# Designing a nanobody against a YmaF family protein

The target is a YmaF family protein from Bacillota, possibly a single domain of it. Its binding site consists mostly of β-strands, with adjoining loops.

Target sequence: MGFGFRPGGQRPPIKTHVHNYRTLTSFDVWHTHGMAGVTSPTINPGPRHVHSMEGKTTLVNGHVHSYKNITGPAIPTRPGFHIHRYYGTVAIAGRLPHIHRYMGFTSEAPDDNS

Starting nanobody: QVKLQESGGGLVQPGGSLRLSCASSVPLSSFIAMGWYRQAPGKQRELVAGITSFGETHYADSVKGRFTISRDDAKNTVFLQMNSLTTEDTAVYYCNAFAEDDSGEYDYWGQGTQVTVSS

Computed backbone of the complex, before any changes:
């Protein structure tokens, strides 16, 4: 487009990132579960971006709980790096149906290029 | 009405230690998470350490092994023990509390306490 030849040169890729998370759920019905995973890549790139997180808890007392959530916005930790807060409730499961709450902070990751 | 009051800042030599306190006007169980942030002149406010209502902690990589966040629910107080301080730790330190209510999510902030690491 535009005047002249536009070569098929590469633009720098849009830098994106993921975060690790690892936490324990609340203690309910005499147990807790582990919860760990890797978030989605960046959603809505920018200083207030977020990530999705989903998966299953560890197996405890013969069951797991599913979870699906969105993190809070990015929180700077040092120049060029950030984390996210997250909190929520796992899906109901177990022989005696119940839920657990969870909350935590992701690992640090580099900011996207602006 | 949530109020957070920081204390414990001051002037300290490199390699020294300080303990910051943040007293809350309400029980700490009212919050999803609390944390300490810092802001040096001309820089963005940055998270230093966080703690959830379940006691899970997180630290910025720059302070891991040197700083410890803790909470005393009976005193409605969160602490930041800062050891092995360097000049790069010089900043105003703010207490933060993150909560959810009927109207949404809120961050509450203290007024800040100055930490200066200087020989």
């Amino acid at each position: 487009m535009g005047f002249g030849f536009r070569p098929g040169g590469q633009r720098p890729p849009i830098k994106t990132h993921v975060h690790n998370y690892r936490t324990l759920t609340s203690f309910d019905v005499w147990h807790t579960h582990g919860m760990a995973g890797v978030t989605s890549p960046t959603i809505n790139p920018g200083p207030r971006h977020v990530h999705s997180m989903e998966g299953k808890t560890t197996l405890v007392n013969g069951h797991v709980h599913s979870y699906k959530n969105i993190t809070g916005p990015a929180i700077p930790t040092r120049p060029g790096f950030h984390i996210h807060r997250y909190y929520g409730t796992v899906a109901i499961a177990g022989r005696l149906p119940h839920i657990h709450r969870y909350m935590g902070f992701t690992s640090e990751a580099p900011d996207d290029n602006s | 009405q949530v109020k957070l009051q920081e204390s414990g800042g001051g002037l300290v030599q490199p390699g020294g230690s300080l303990r910051l306190s943040c007293a809350s006007s309400v029980p700490l169980s009212s919050f999803i998470a609390m944390g300490w942030y810092r802001q040096a002149p001309g820089k963005q406010r940055e998270l230093v350490a966080g703690i959830t209502s379940f006691g899970e902690t997180h630290y910025a990589d720059s302070v891991k092994g040197r700083f410890t966040i803790s909470r005393d629910d009976a005193k409605n107080t969160v602490f930041l023990q800062m050891n092995s301080l360097t000049t790069e730790d010089t900043a105003v330190y703010y207490c933060n509390a993150f909560a959810e209510d009927d109207s949404g999510e809120y961050d509450y902030w203290g007024q800040g306490t100055q930490v200066t690491v200087s020989s």

All structures and changes in binding described here come from calculation, not experiment. Each design edits the best nanobody so far, called the template, and is compared with it. Numbering is sequential along each chain and follows no antibody scheme.

## 1. E56→K

The CDR2 edit E56→K is predicted to impair binding. E56 only grazes target T23 and L24, yet with lysine no reliable complex is modelled. The charge reversal may be responsible, but such faint contacts do not explain the result. E56 stays.

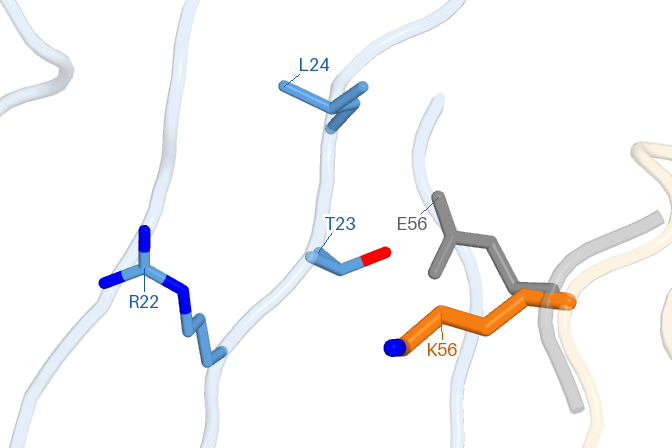
E56→K near target R22, T23 and L24, with the old side chain gray, the new one orange and target residues blue. Throughout, dashed lines are the polar contacts of just the one model drawn; the text follows the consensus of the predictions, so the two can differ.

## 2. I32→L and F54→L

Pairing I32→L in CDR1 with F54→L in CDR2 is strongly disfavored by the calculation. I32 rests against target Y87 and M103, and F54 against target S26, R101, Y102 and M103. Leucine remains hydrophobic but changes the shape at both positions, and the binder's placement becomes uncertain. Neither edit can be blamed individually, and both are dropped.

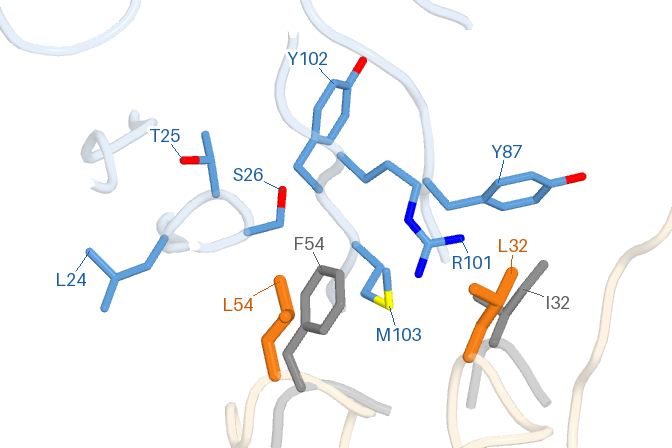
I32→L and F54→L beside target S26, Y87, R101, Y102 and M103.

## 3. H58→W and N96→D

Together, H58→W in CDR2 and N96→D in CDR3 are predicted to stabilize the complex. Tryptophan keeps histidine's packing against target I83 and F105 and also reaches T77. Aspartate turns a marginal contact with target R85 into a salt bridge. Added nonpolar surface and charge pairing could both contribute, and this design becomes the template.

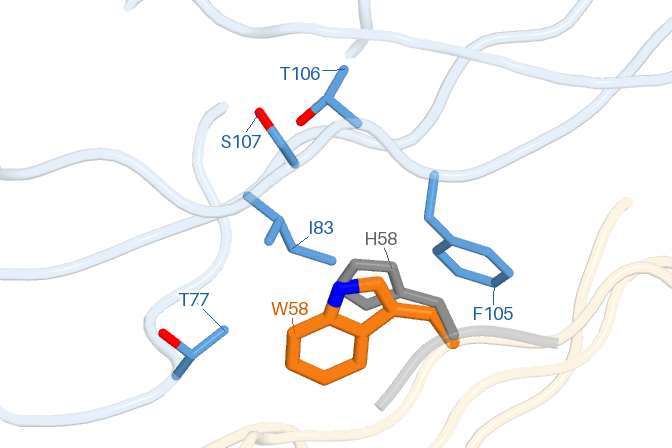
H58→W among target T77, I83, F105 and T106.

## 4. F54→V

On its own, F54→V is predicted to be severely damaging. Phenylalanine spans target S26, R101, Y102 and M103, whereas valine yields no dependable binding geometry. A short, branched side chain probably cannot cover the surface that the flat ring does. The template keeps F54.

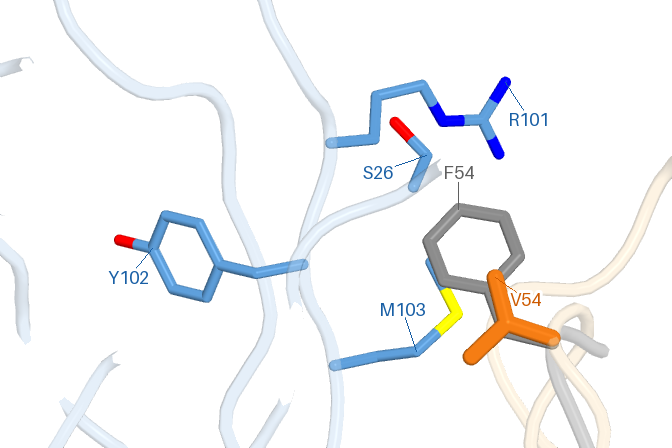
F54→V facing target S26, R101, Y102 and M103.

## 5. F98→W

The calculation favors F98→W in CDR3. The larger ring retains contact with target R85 and Y87 and adds Y86, suggesting that it covers this strand more fully. Elsewhere, binder W58 gains a hydrogen bond to the backbone of target T106, while binder E105 loses one to target Y87. W98 is carried forward.

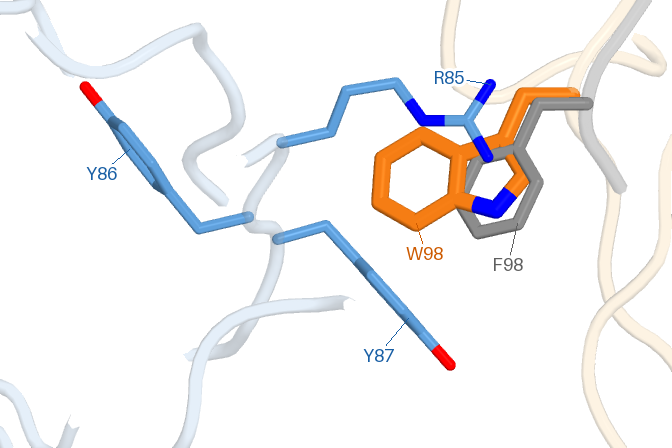
F98→W against target R85, Y86 and Y87.

## 6. D96→N

The reversion D96→N is predicted to be tolerated, leaving binding about the same. The salt bridge with target R85 becomes a hydrogen bond, and binder E105 regains its bond to target Y87. A neutral polar partner thus seems sufficient, which hints that W58 supplied much of the gain in design 3. The template retains D96.

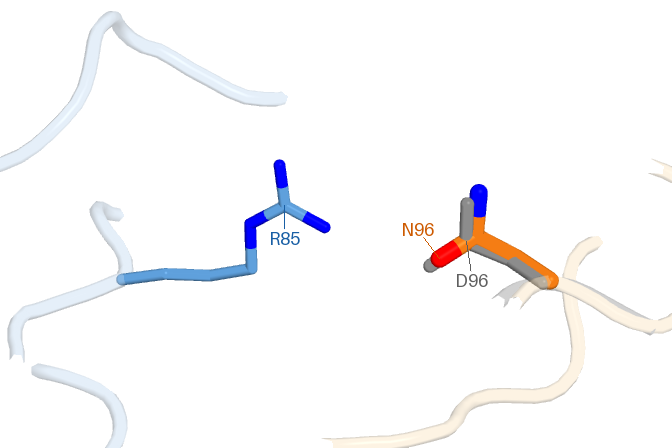
D96→N next to target R85.

## 7. E56→Y and W58→H

Combining E56→Y and W58→H in CDR2 is predicted to destabilize the complex. Tyrosine lies against target R22 and T23 and hydrogen-bonds to the R22 backbone. Histidine still touches target F105, but gives up tryptophan's contacts with T77, I83 and the T106 backbone. Those losses plausibly outweigh the gains, although the edits are not separated here. Neither is kept.

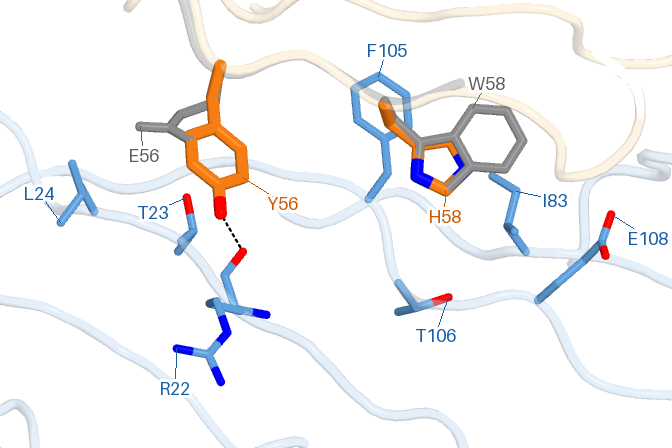
E56→Y and W58→H with target R22, T23, I83, F105 and T106.

## 8. W98→K

The edit W98→K is predicted to impair binding greatly, and no convincing bound arrangement emerges. Lysine removes the ring covering target R85, Y86 and Y87 and would bring a positive charge near R85. Either effect could be costly, so W98 stays.

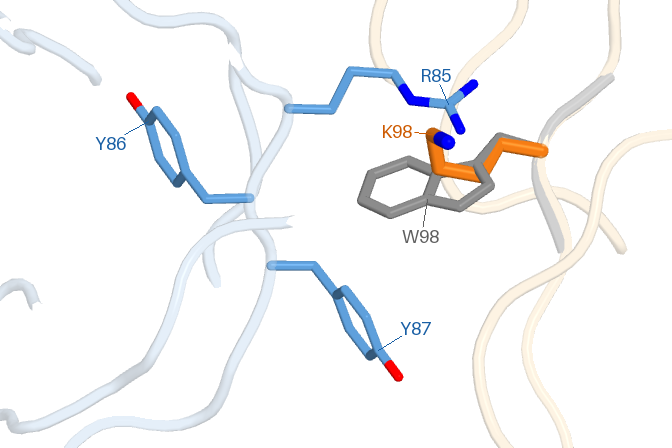
W98→K, laid onto the template's pose, beside target R85, Y86 and Y87.

## 9. F54→Y and E105→T

The pair F54→Y and E105→T, in CDR2 and CDR3, is disfavored by the calculation. Tyrosine holds on to target S26 and M103 but loses R101, perhaps because its hydroxyl shifts the ring. Threonine makes no lasting target contact, where glutamate brushed target Y87. Either change could matter, and the template is unchanged.

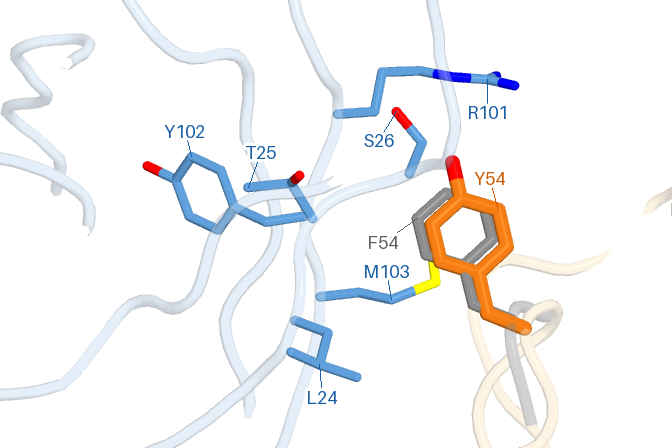
F54→Y near target S26, R101 and M103.

## 10. T52→K and D96→S

Introducing T52→K in CDR2 with D96→S is predicted to destabilize the complex sharply, leaving the binder without a well-defined position. T52 sits against target M103 and F105, a nonpolar patch likely to suit a long, charged residue poorly. Serine cannot preserve the salt bridge with target R85, although design 6 suggests that charge is dispensable. Both edits are discarded.

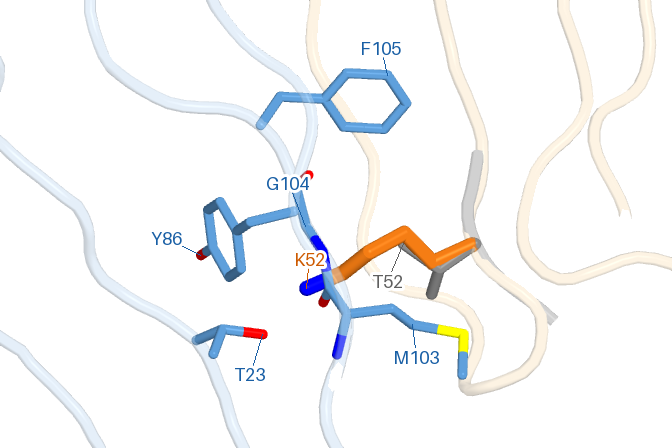
T52→K, laid onto the template's pose, near target M103, G104 and F105.

## 11. E56→D and E105→D

Shortening two acidic side chains, E56→D and E105→D, is predicted to be advantageous. D56 remains peripheral, just skimming target T23. D105 both packs against target Y87 and hydrogen-bonds to it, where glutamate scarcely made contact. That is the more visible explanation, though neither edit is tested alone. Both enter the template.

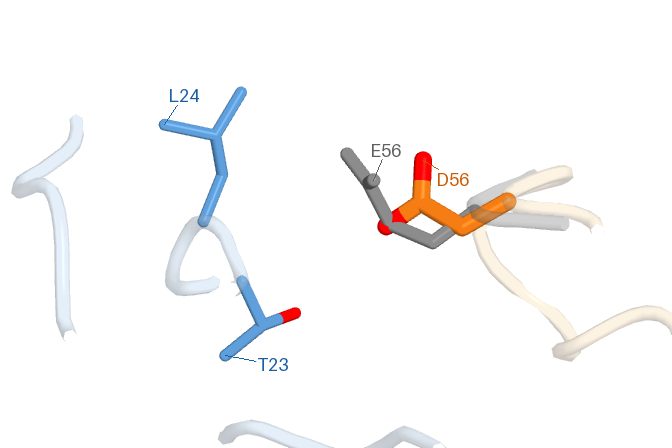
E56→D beside target T23 and L24.

## 12. T52→A and D56→Q

The CDR2 edits T52→A and D56→Q are predicted to be tolerated, with no clear net change. Alanine keeps contact with target M103 but loses F105, while glutamine hydrogen-bonds to the backbones of target R22 and F105. Binder D61 also forms a salt bridge with target R78. Gains and losses may cancel, and the template stands.

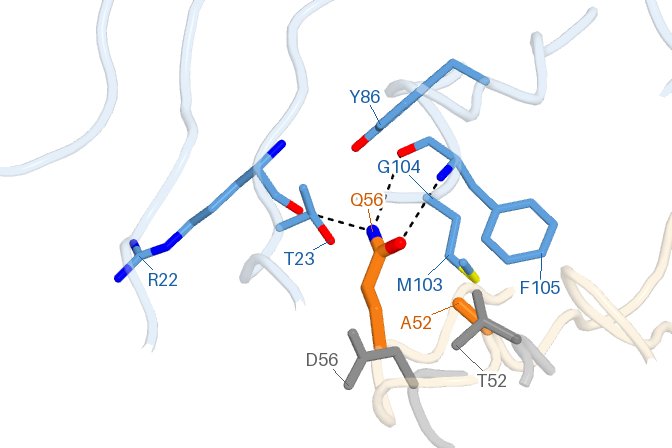
T52→A and D56→Q among target R22, T23, M103 and F105.

## 13. G104→F

In the binder's CDR3, G104→F is predicted to be neutral. Glycine lies at the fringe of target Y87, and phenylalanine finds no stable partner on the target. Bulk apparently adds little without a surface to cover, and the edit is set aside.

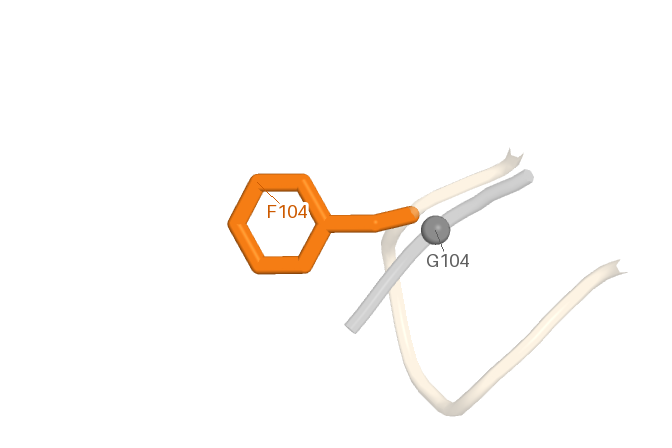
G104→F in the binder, with no target residue close enough to be drawn.

## 14. I32→L and W98→Y

The calculation strongly disfavors I32→L combined with W98→Y, and cannot place the binder with confidence. Both original residues contact target Y87, with I32 also meeting M103 and W98 meeting R85 and Y86. I32→L appears in design 2 as well, which casts suspicion on it, but it is never tested alone. I32 and W98 remain.

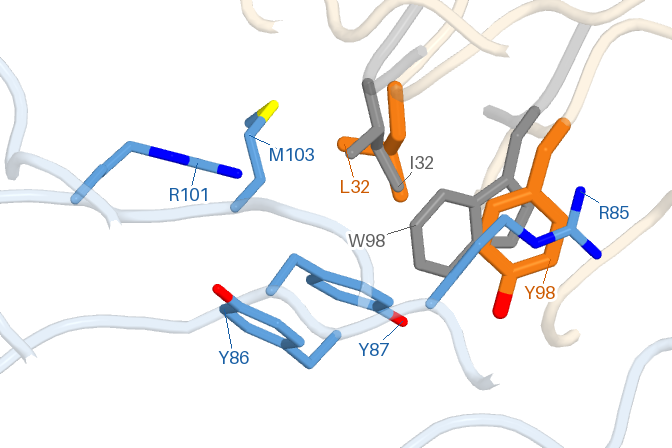
I32→L and W98→Y around target R85, Y86, Y87 and M103.

## 15. E100→D

The CDR3 edit E100→D leaves predicted binding essentially unchanged. Aspartate maintains packing against target Y87 and adds a hydrogen bond to it. The bond may earn little because water competes for polar groups, or because binder D105 already engages that tyrosine. E100 is retained.

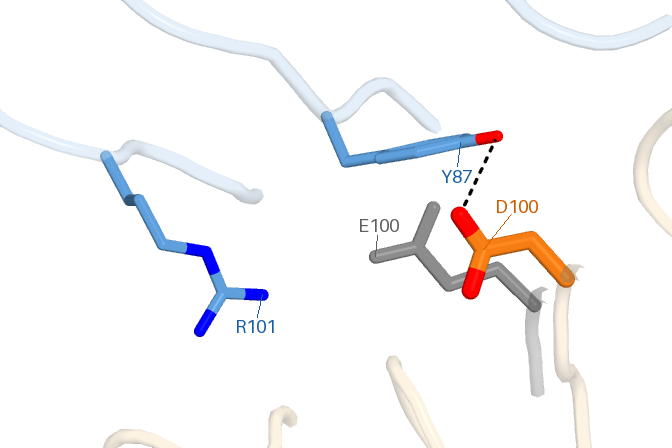
E100→D near target Y87 and R101.

## 16. A33→I

In CDR1, A33→I is predicted to improve binding. Alanine hardly reaches target F105, whereas isoleucine fits against target R85, G104 and F105. Binder W98 also gains contact with target G72. The larger hydrophobic side chain probably fills space over the target glycine, and this design becomes the template.

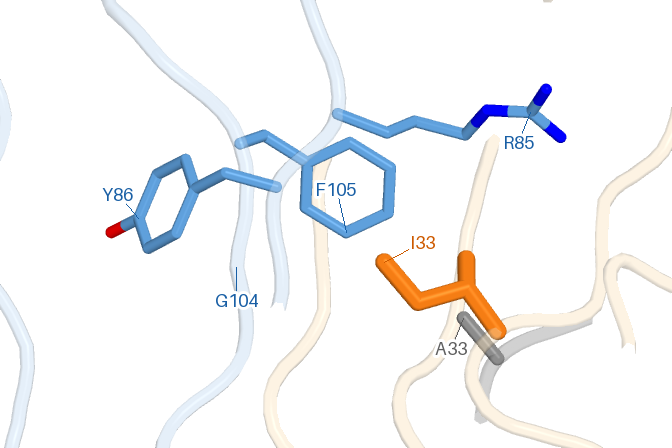
A33→I against target R85, G104 and F105.

## 17. G50→Q and S53→A

Together, the CDR2 edits G50→Q and S53→A are predicted to be highly damaging. They make closer contact with target F105 and M103, respectively, but the binder shifts. Binder I33 loses target G104, and binder E46 loses target P76 and T77. Glutamine may need more room than the glycine position offers, though its effect is not isolated. Neither edit is adopted.

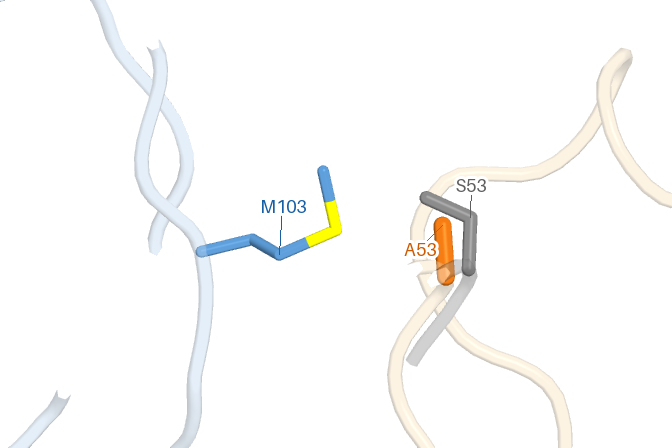
S53→A beside target M103.

## What this target wants from a binder

The best design overall is design 16, which is predicted to bind far better than the starting nanobody and has a confidently modelled interface. It carries A33→I, E56→D, H58→W, N96→D, F98→W and E105→D.

Final nanobody: QVKLQESGGGLVQPGGSLRLSCASSVPLSSFIIMGWYRQAPGKQRELVAGITSFGDTWYADSVKGRFTISRDDAKNTVFLQMNSLTTEDTAVYYCDAWAEDDSGDYDYWGQGTQVTVSS

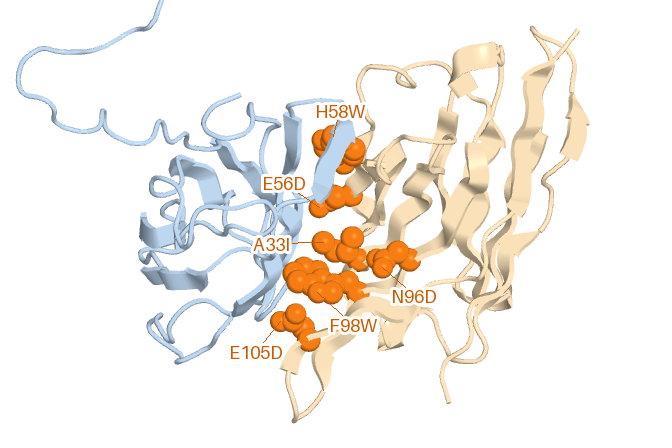
The whole final complex, with the target pale blue, the binder pale orange and side chains that differ from the start as orange spheres.

The predictions favor well-fitted aromatic and hydrophobic side chains across the target's strands. Binder F54 covers target S26, R101 and M103, W58 covers T77, I83 and F105, and W98 covers R85 through Y87. Between these rings, binder I32 and I33 pack around target Y87, M103, G104 and F105. Framework residues Y37, Q44, E46 and L47, never edited here, hold target I75 through R78.

Around this core, the predictions favor acidic or polar partners. Binder D96 and D107 pair with target R85, although asparagine also serves at 96, and binder D105 hydrogen-bonds to target Y87. Binder positions 100 and 104 appear more permissive.

The calculations argue against shrinking binder F54 or placing lysine at 56 or 98. Evidence from paired edits also advises caution with leucine at 32, lysine at 52 and added bulk at 50. Extra contacts appear most useful when they fill available space and leave the surrounding interface in place.